# Fitting a helical minibinder to an ArsR/SmtB metalloregulator

A phenylalanine on the target offers its flat, nonpolar ring to both helices of a designed binder. Around it, leucines and charged side chains make up a largely helical site. The target is a metalloregulator of the ArsR/SmtB family of transcription factors, from Gammaproteobacteria, and the binder is a 72-residue miniprotein. All structures and binding effects described here are computed, and none has been measured.

Target sequence: MMPELESIDSNAPQVEKLLKLLAHRGRLMVLCNLMEGERSAGDLESVAKLSQSALSQHLAKLREEKIVATRRDAQRIYYRLADQRTRTILSCLTQTFANELGAQQPPVDQLSESPAAPHMSKYSA

Starting binder: SSDDEDDDDEDEELIEKGWKAFEKFIKKLSELRKRRGRRVTMEERFSLMEAFVEFLAVAFEVIIRRRRKARN

Predicted structure:
């Protein structure tokens, strides 16, 4: 068997698990927001429109699976994307469906990501 | 196939699940494309992404099961 096929077989269960984790609207909203930068749980609550309980469950699962990581700054906990495969998949999804996903925005030649990262309303909400 | 009847039933269920997930995705996509103004809410965006990823997850599960059967 060729090495590429063996690599696919050994990684396929992990890819399936990742896809199942991503197949949830709430988790997708959280993860897409984290593509723009670190966020506290409070920030994610307001942008993802999830209850605190649901958000906590999603974040715990994503952390357990090492999709997100945390750091502590004083009494706050910040989340960030920690899995490059997840970042790549989400980037592909947003580009592939740009027209269908509300891409009234012109081609992203200024930054390549939405302007959510720099001091945007996500923090002021 | 008699020897694989449990596996065949599971494969058939997974394939049907995959078709349902694909139809769900295509239906959502078609509905969004028909709307005037083309404004899509954040909830609709992520619902569409969710449906597509659900389809991908099932498709991978089918591939994994068929490759596992082929190796055994």
């Amino acid at each position: 068997m060729m090495p590429e096929l063996e690599s696919i077989d050994s990684n396929a269960p992990q890819v399936e698990k990742l896809l199942k984790l991503l197949a949830h609207r709430g988790r997708l909203m959280v993860l897409c927001n984290l593509m723009e930068g670190e966020r506290s749980a409070g920030d994610l609550e307001s942008v993802a429109k999830l209850s605190q309980s649901a958000l906590s469950q999603h974040l715990a699962k994503l952390r357990e699976e090492k999709i997100v990581a945390t750091r502590r700054d004083a009494q706050r906990i910040y989340y960030r994307l920690a899995d490059q495969r997840t970042r790549t998949i989400l980037s592909c999804l947003t580009q592939t469906f740009a027209n269908e996903l509300g891409a009234q925005q012109p081609p992203v030649d200024q930054l390549s990501e939405s302007p959510a990262a720099p001091h945007m309303s996500k923090y002021s909400a | 196939s008699s020897d694989d009847e449990d596996d065949d039933d599971e494969d058939e269920e997974l394939i049907e699940k995959g078709w349902k997930a694909f139809e769900k995705f295509i239906k959502k996509l078609s509905e969004l494309r028909k709307r005037r103004g083309r404004r899509v809410t954040m909830e609709e965006r992520f619902s569409l992404m969710e449906a597509f990823v659900e389809f991908l997850a099932v498709a991978f599960e089918v591939i994994i099961r068929r490759r596992r059967k082929a190796r055994n």

That phenylalanine is target F97, met by binder F25 from the first helix and F52 from the second. The second helix supplies most of the interface, running from target L101 past L28 and L19 to D9. Each step makes one or more replacements in the parent, the best design so far, and is judged against it.

## 1. F46H/L48Y

F46H/L48Y is predicted to impair binding. In the parent, binder F46 rests against target R25, L28, M29 and C32, and binder L48 against target L101. The variant cannot be placed reliably, so its contacts are unknown. Both replacements bring polar groups to mostly nonpolar surfaces, a plausible cost that cannot be divided between them. The starting design remains the parent.

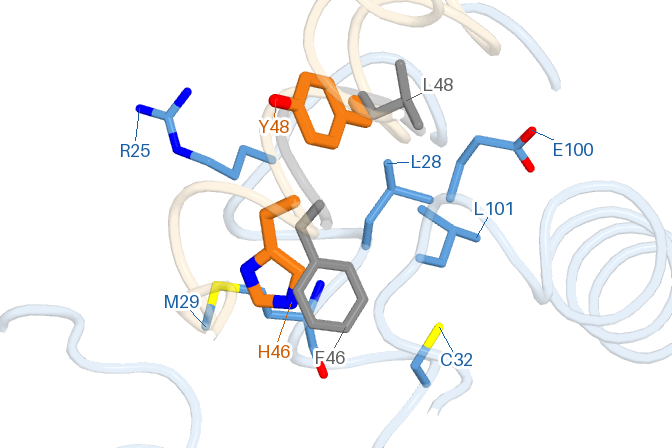
F46H/L48Y overlaid on the parent's pose near target L28, M29, C32 and L101, with old side chains gray, new ones orange and target residues blue. Each close-up shows one of several predicted models, with close polar atoms joined by dashes; the text follows the consensus of the predictions, so the two can differ.

## 2. L29K/R39T/F46A/S47D

L29K/R39T/F46A/S47D scores about level with the parent and is not kept. Binder K29 adds a salt bridge to target E100, and binder D47 forms one with target R25. The small A46 retains only target M29 from the phenylalanine's patch, while loop position 39 has no lasting contact in either form. New charge pairs may be offsetting lost packing.

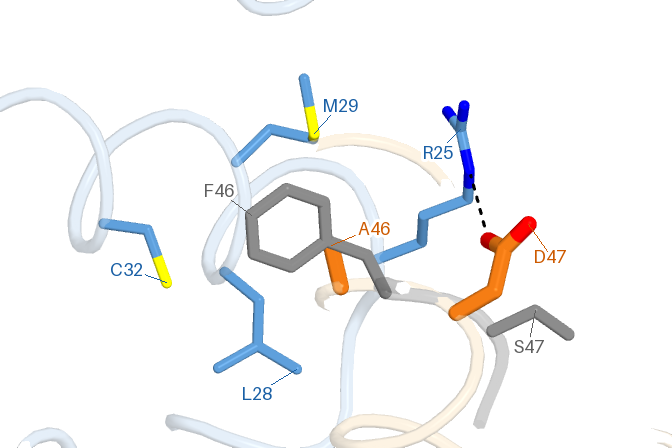
F46A and S47D beside target R25, L28, M29 and C32.

## 3. F25L/F52Y/I64S

F25L/F52Y/I64S scores below the parent, which stands. No dependable pose emerges. Both binder phenylalanines had lain against target F97, with F52 also reaching L93, and binder I64 had covered target A12 and E16. Removing one ring, adding a hydroxyl to the other and trading isoleucine for serine could each weaken nonpolar packing.

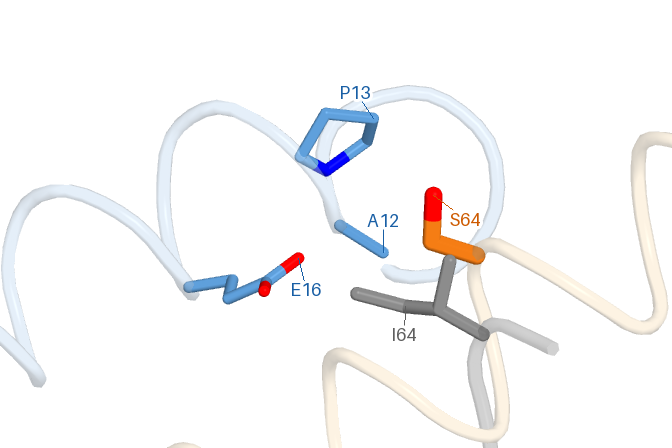
I64S near target A12, P13 and E16.

## 4. L29R

L29R is predicted to improve binding greatly and becomes the parent. Leucine could only lean on target E100, whereas arginine forms a salt bridge with it. This lone replacement outweighs the loss of the distant bridge from binder R71 to target D9, probably through charge complementarity. Lysine made a similar bridge in step 2 without a net gain, but other replacements accompanied it, so the two bases cannot be ranked.

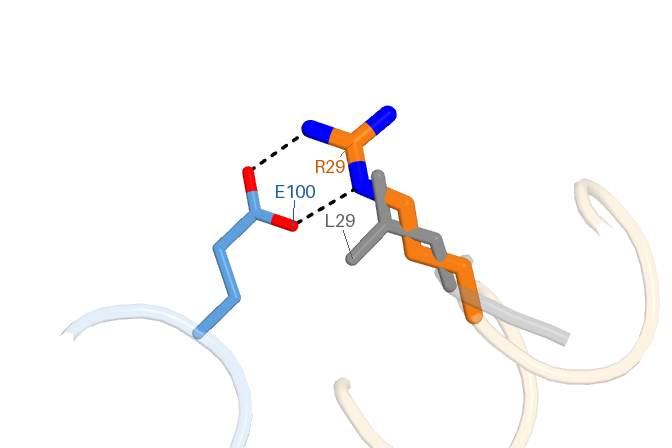
L29R beside target E100.

## 5. F25R/E50M/V53T/F60L

F25R/E50M/V53T/F60L scores far below the parent, yields no trustworthy pose and is dropped. Arginine puts a charge where binder F25 met target F97. Methionine cannot reproduce the side-chain hydrogen bonding of binder E50, which engaged the backbone of target R25. Threonine brings a hydroxyl to the nonpolar seat of V53, among target L19, L22, A23 and L93, and leucine shrinks the group facing target V15, E16 and L19. Any of these could contribute.

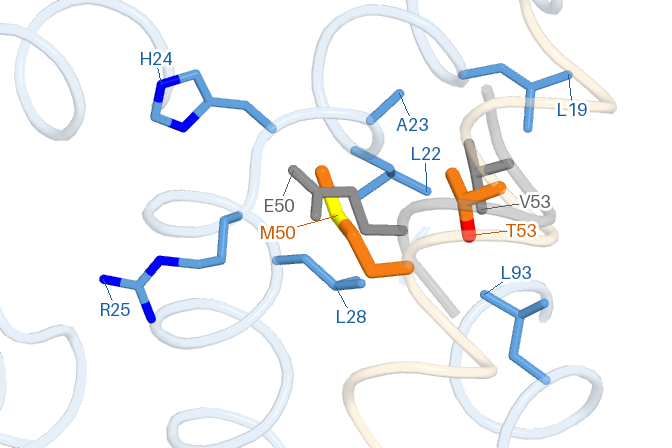
E50M and V53T near target L19, L22, A23, H24 and R25.

## 6. E54Q/A57L/E61Q

E54Q/A57L/E61Q scores above the parent and is carried forward. Binder L57 keeps the alanine's contacts with target L19 and K20 and extends to E16. Binder E61 had paired with target K20 but also sat near the like-charged E16. Glutamine gives up that salt bridge and hydrogen-bonds to E16 instead. Q54 only grazes target A23, and the bridge from binder R71 to target D9 returns. Fuller packing and relieved repulsion are both reasonable explanations.

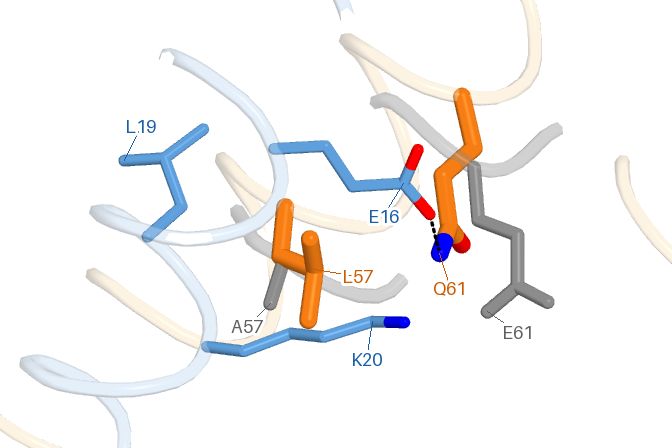
A57L and E61Q facing target E16, L19 and K20.

## 7. S47D

S47D leaves predicted binding essentially unchanged, so the parent keeps its serine. That residue scarcely reaches target R25, while aspartate lies against it and forms a salt bridge. The attraction may only repay the cost of drawing two charged groups partly out of water. A new salt bridge is no guarantee of a gain.

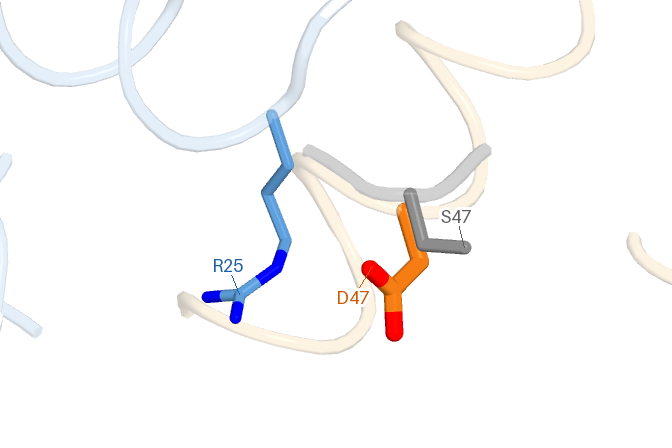
S47D next to target R25.

## 8. F46P/I64L/R71H

F46P/I64L/R71H is predicted to impair binding severely and is discarded, with no credible pose to inspect. Proline removes the ring that covered target L28, M29 and C32, and it lacks the backbone NH used in helical hydrogen bonding. Leucine reshapes the contact with target A12, and mostly neutral histidine is a poor substitute for arginine opposite target D9. Their separate effects are unknown.

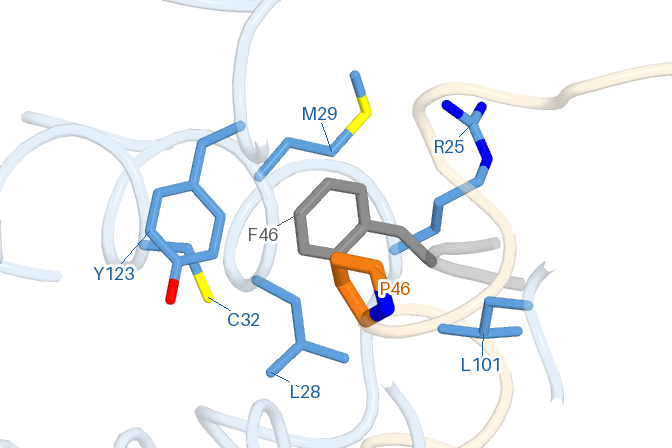
F46P overlaid on the parent's pose near target R25, L28, M29 and C32.

## 9. W19K/R33L/M42E/R45M

W19K/R33L/M42E/R45M is predicted to improve binding and becomes the parent. Binder R45 had touched target L101 alone, but methionine spreads across F97, A98 and L101. A flexible, uncharged chain seems well suited to this nonpolar patch, though it is not tested alone. L33 gives up the arginine's salt bridge to target E100, E42 loses the methionine's contacts with target Y123, S124 and A125, and binder position 19 stays clear of the interface.

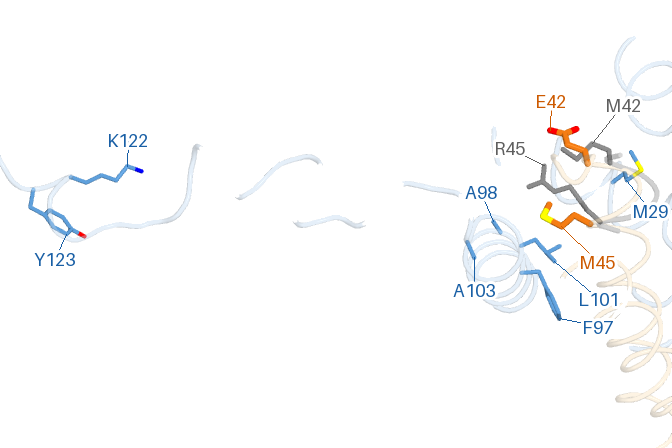
R45M and M42E, with target F97, A98, L101, K122 and Y123.

## 10. M45Q/L48M

M45Q/L48M scores below the parent and is set aside. Binder Q45 leaves target F97 and A98, touching L101 and Q104 instead. M48 keeps target F97 but exchanges L101 for E100. Both side chains thus trade nonpolar partners for polar ones, consistent with the preference suggested by step 9.

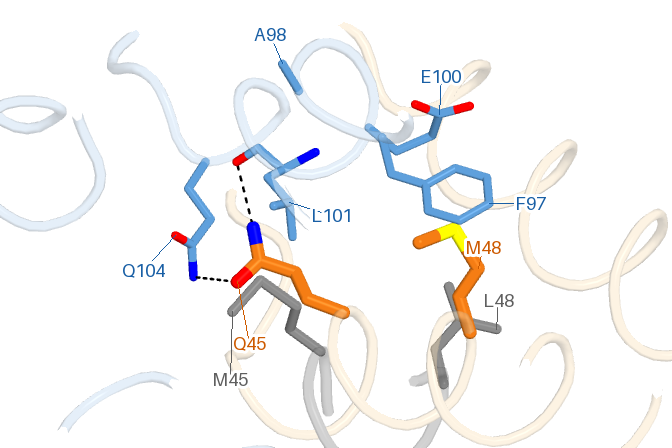
M45Q and L48M near target F97, A98, E100, L101 and Q104.

## 11. R38S/R39G/E44D

R38S/R39G/E44D makes no appreciable difference to predicted binding, and the parent is retained. The two arginines in the binder's loop only brush target Q104, and their smaller successors make no persistent contact. Position 44 does not engage the target with either acid. These side chains appear to contribute little.

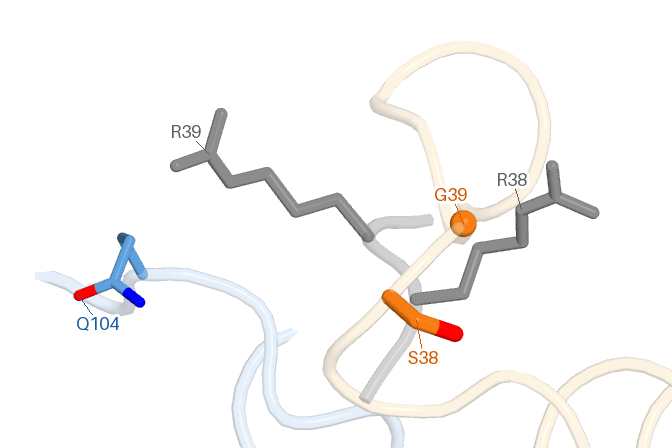
R38S and R39G near target Q104.

## 12. E43D/F60H

E43D/F60H is predicted to impair binding and is not adopted. Binder D43 preserves the salt bridge to target R25. H60 keeps the phenylalanine's neighbors, target A12, V15, E16 and L19, and adds a hydrogen bond to the A12 backbone. Apart from binder Q54 slipping off target A23, the contacts show little loss. Burying a polar ring beside valine and leucine may cost more than the hydrogen bond returns, although the shorter acid could also matter.

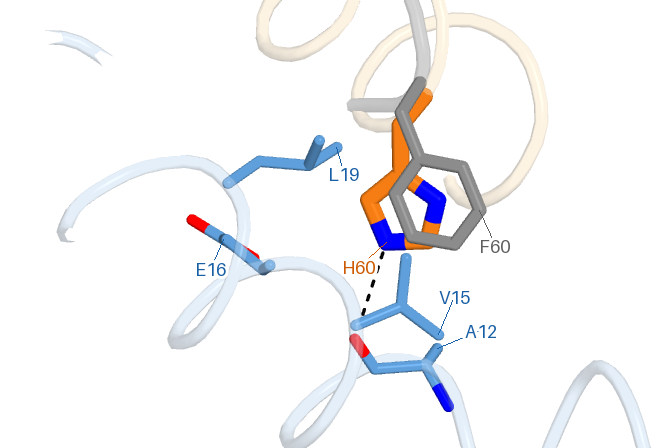
F60H against target A12, V15, E16 and L19.

## 13. L32I/F46Y/L56F/F60P

L32I/F46Y/L56F/F60P scores far below the parent and is rejected. The model finds no convincing pose. Proline at binder position 60 removes the ring from target V15 and L19 and probably distorts the helix. Tyrosine adds a hydroxyl at the target L28, M29 and C32 patch, isoleucine alters the branching beside target L101, and F56 adds bulk near target L19. No single cause can be picked out.

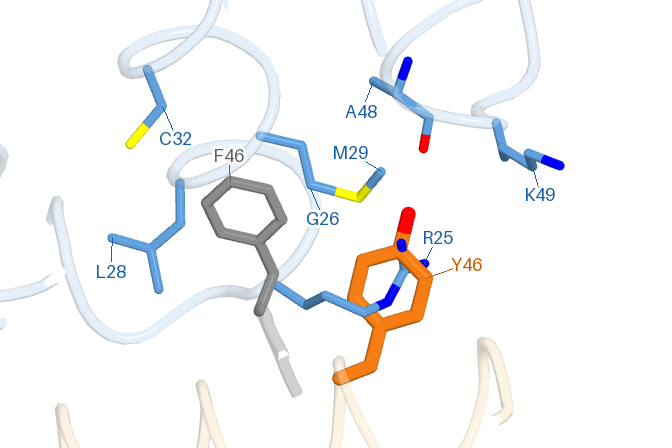
F46Y overlaid on the parent's pose near target R25, L28, M29 and C32.

## 14. F46H

F46H alone is predicted to impair binding sharply, so phenylalanine stays. Histidine still touches target M29 and C32 but loses L28. Binder E43 also stops leaning on target R25, and binder L48 leaves target L101. Since the much smaller alanine was tolerated in the combination of step 2, polarity may be more to blame than size. This replacement could also account for the result of step 1.

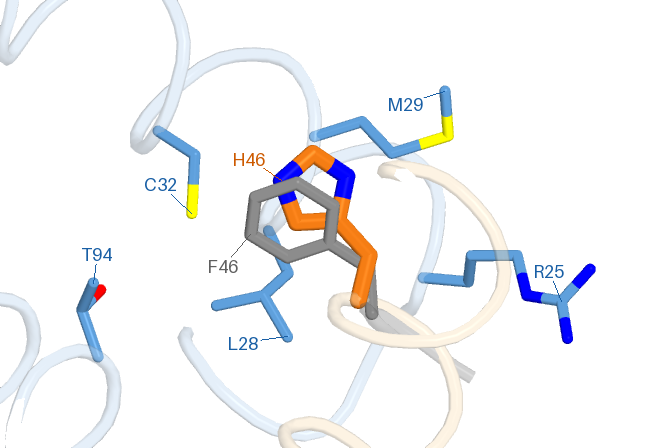
F46H among target R25, L28, M29, C32 and T94.

## 15. F25W/L33V/L48S/L57F

F25W/L33V/L48S/L57F falls far below the parent in predicted binding and is not kept. Binder W25 hardly meets target F97, V33 has no lasting partner, and S48 loses target L101. F57 lies against target E16, L19 and K20. The whole binder shifts, breaking the salt bridge between its E43 and target R25. Poorer packing around F97 and L101, or crowding by the larger rings, may drive the movement.

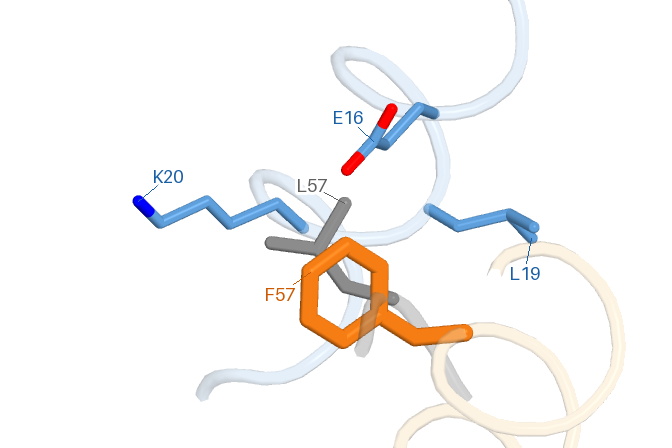
L57F facing target E16, L19 and K20.

## 16. E16K/R35I

E16K/R35I scores above the parent and takes its place. Neither binder position makes a stable contact with the target, before or after. Elsewhere, binder L33 settles against target L101 and binder F46 reaches target T94. The replacements may act indirectly, through the binder's loop shape or charge distribution, but their own contacts do not explain the gain.

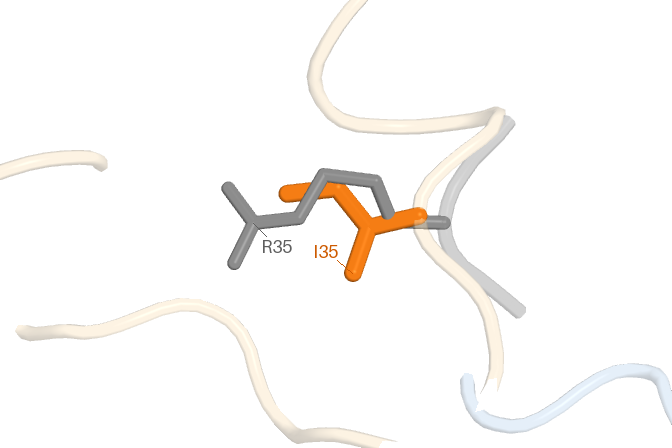
R35I, with the earlier binder overlaid on the new pose and no target residue near enough to draw.

## 17. R38P

R38P is predicted to impair binding, and the parent stands. Arginine only skims target Q105, whereas proline touches V108, and binder R36 and G37 gain contacts with target P106 and Q105. Binder L33, however, comes away from target L101. Serine was tolerated here in step 11, which suggests that proline's rigid backbone is the difficulty, more than the missing arginine.

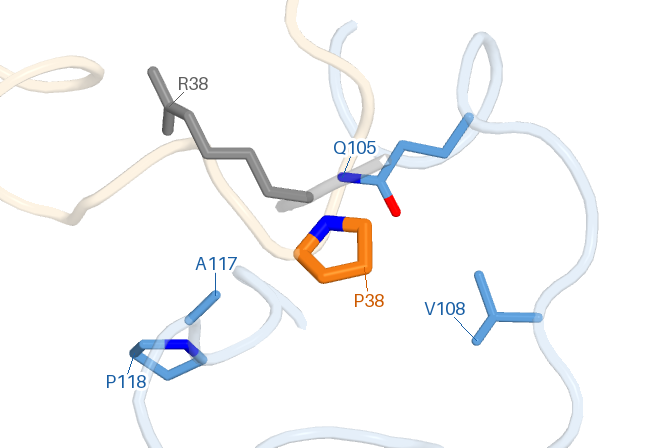
R38P near target Q105, V108, A117 and P118.

## 18. I35K/S47D

I35K/S47D scores below the parent and is not carried forward. Binder D47 again pairs with target R25, and position 35 remains out of contact. Packing is lost between binder L33 and target L101, M45 and target F97, and F46 and target T94. Because S47D alone was neutral in an earlier parent, suspicion falls on restoring a positive charge at position 35, though that replacement is not isolated.

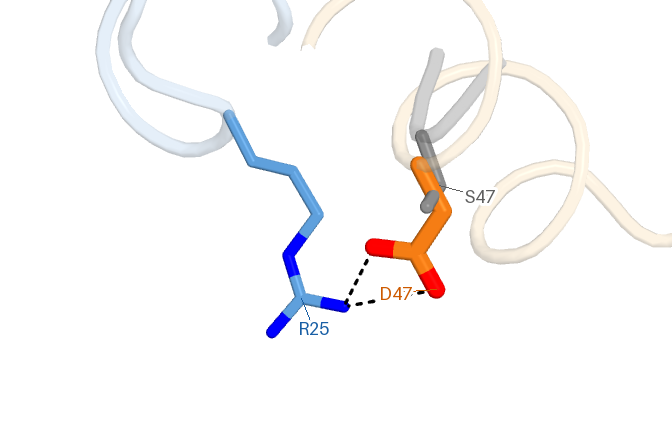
S47D beside target R25.

## What the target asks of a binder

The best design is that of step 16, which is predicted to bind far better than the start. It combines E16K/W19K/L29R/R33L/R35I/M42E/R45M/E54Q/A57L/E61Q.

Final binder: SSDDEDDDDEDEELIKKGKKAFEKFIKKRSELLKIRGRRVTEEEMFSLMEAFVQFLLVAFQVIIRRRRKARN

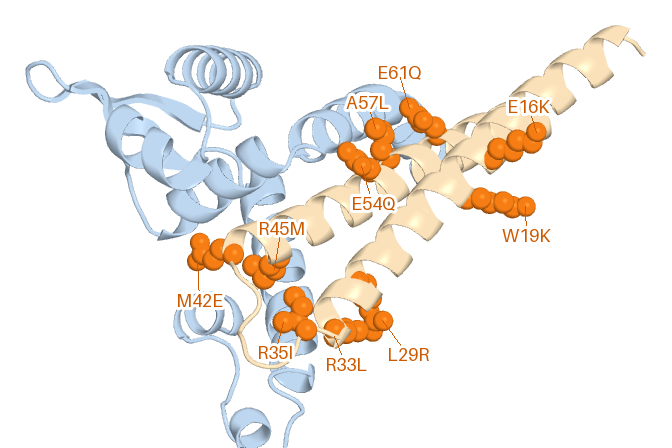
The final complex, with the target pale blue, the binder pale orange and side chains that differ from the start as orange spheres.

The predictions favor a broad nonpolar face. Binder F25, L32, L33, M45, L48 and F52 cover the region of target F97 and L101, with methionine apparently suiting position 45 better than arginine or glutamine. F46 and M49 occupy the patch around target L28, where phenylalanine is strongly preferred to histidine. V53, L57 and F60 continue the surface over target L19. Most of these preferences are inferred from contacts and grouped replacements.

Among polar contacts, the clearest predicted benefit is arginine at binder position 29, opposite target E100. The final model also places neutral Q61 against target E16, E50 at the backbone of target R25, E43 with target R25 and K49, and R67 and R71 with target D9. Binder E42, without a steady partner in step 9, here reaches target K122 and Y123. Away from the interface, the pairing of binder K16 and I35 is favored for reasons that remain unclear.

The predictions argue against polar groups in the nonpolar face, and against proline in the binding helix or at loop position 38. An added polar bond, such as the salt bridge from position 47, earns little by itself, and the favored designs keep their nonpolar packing intact.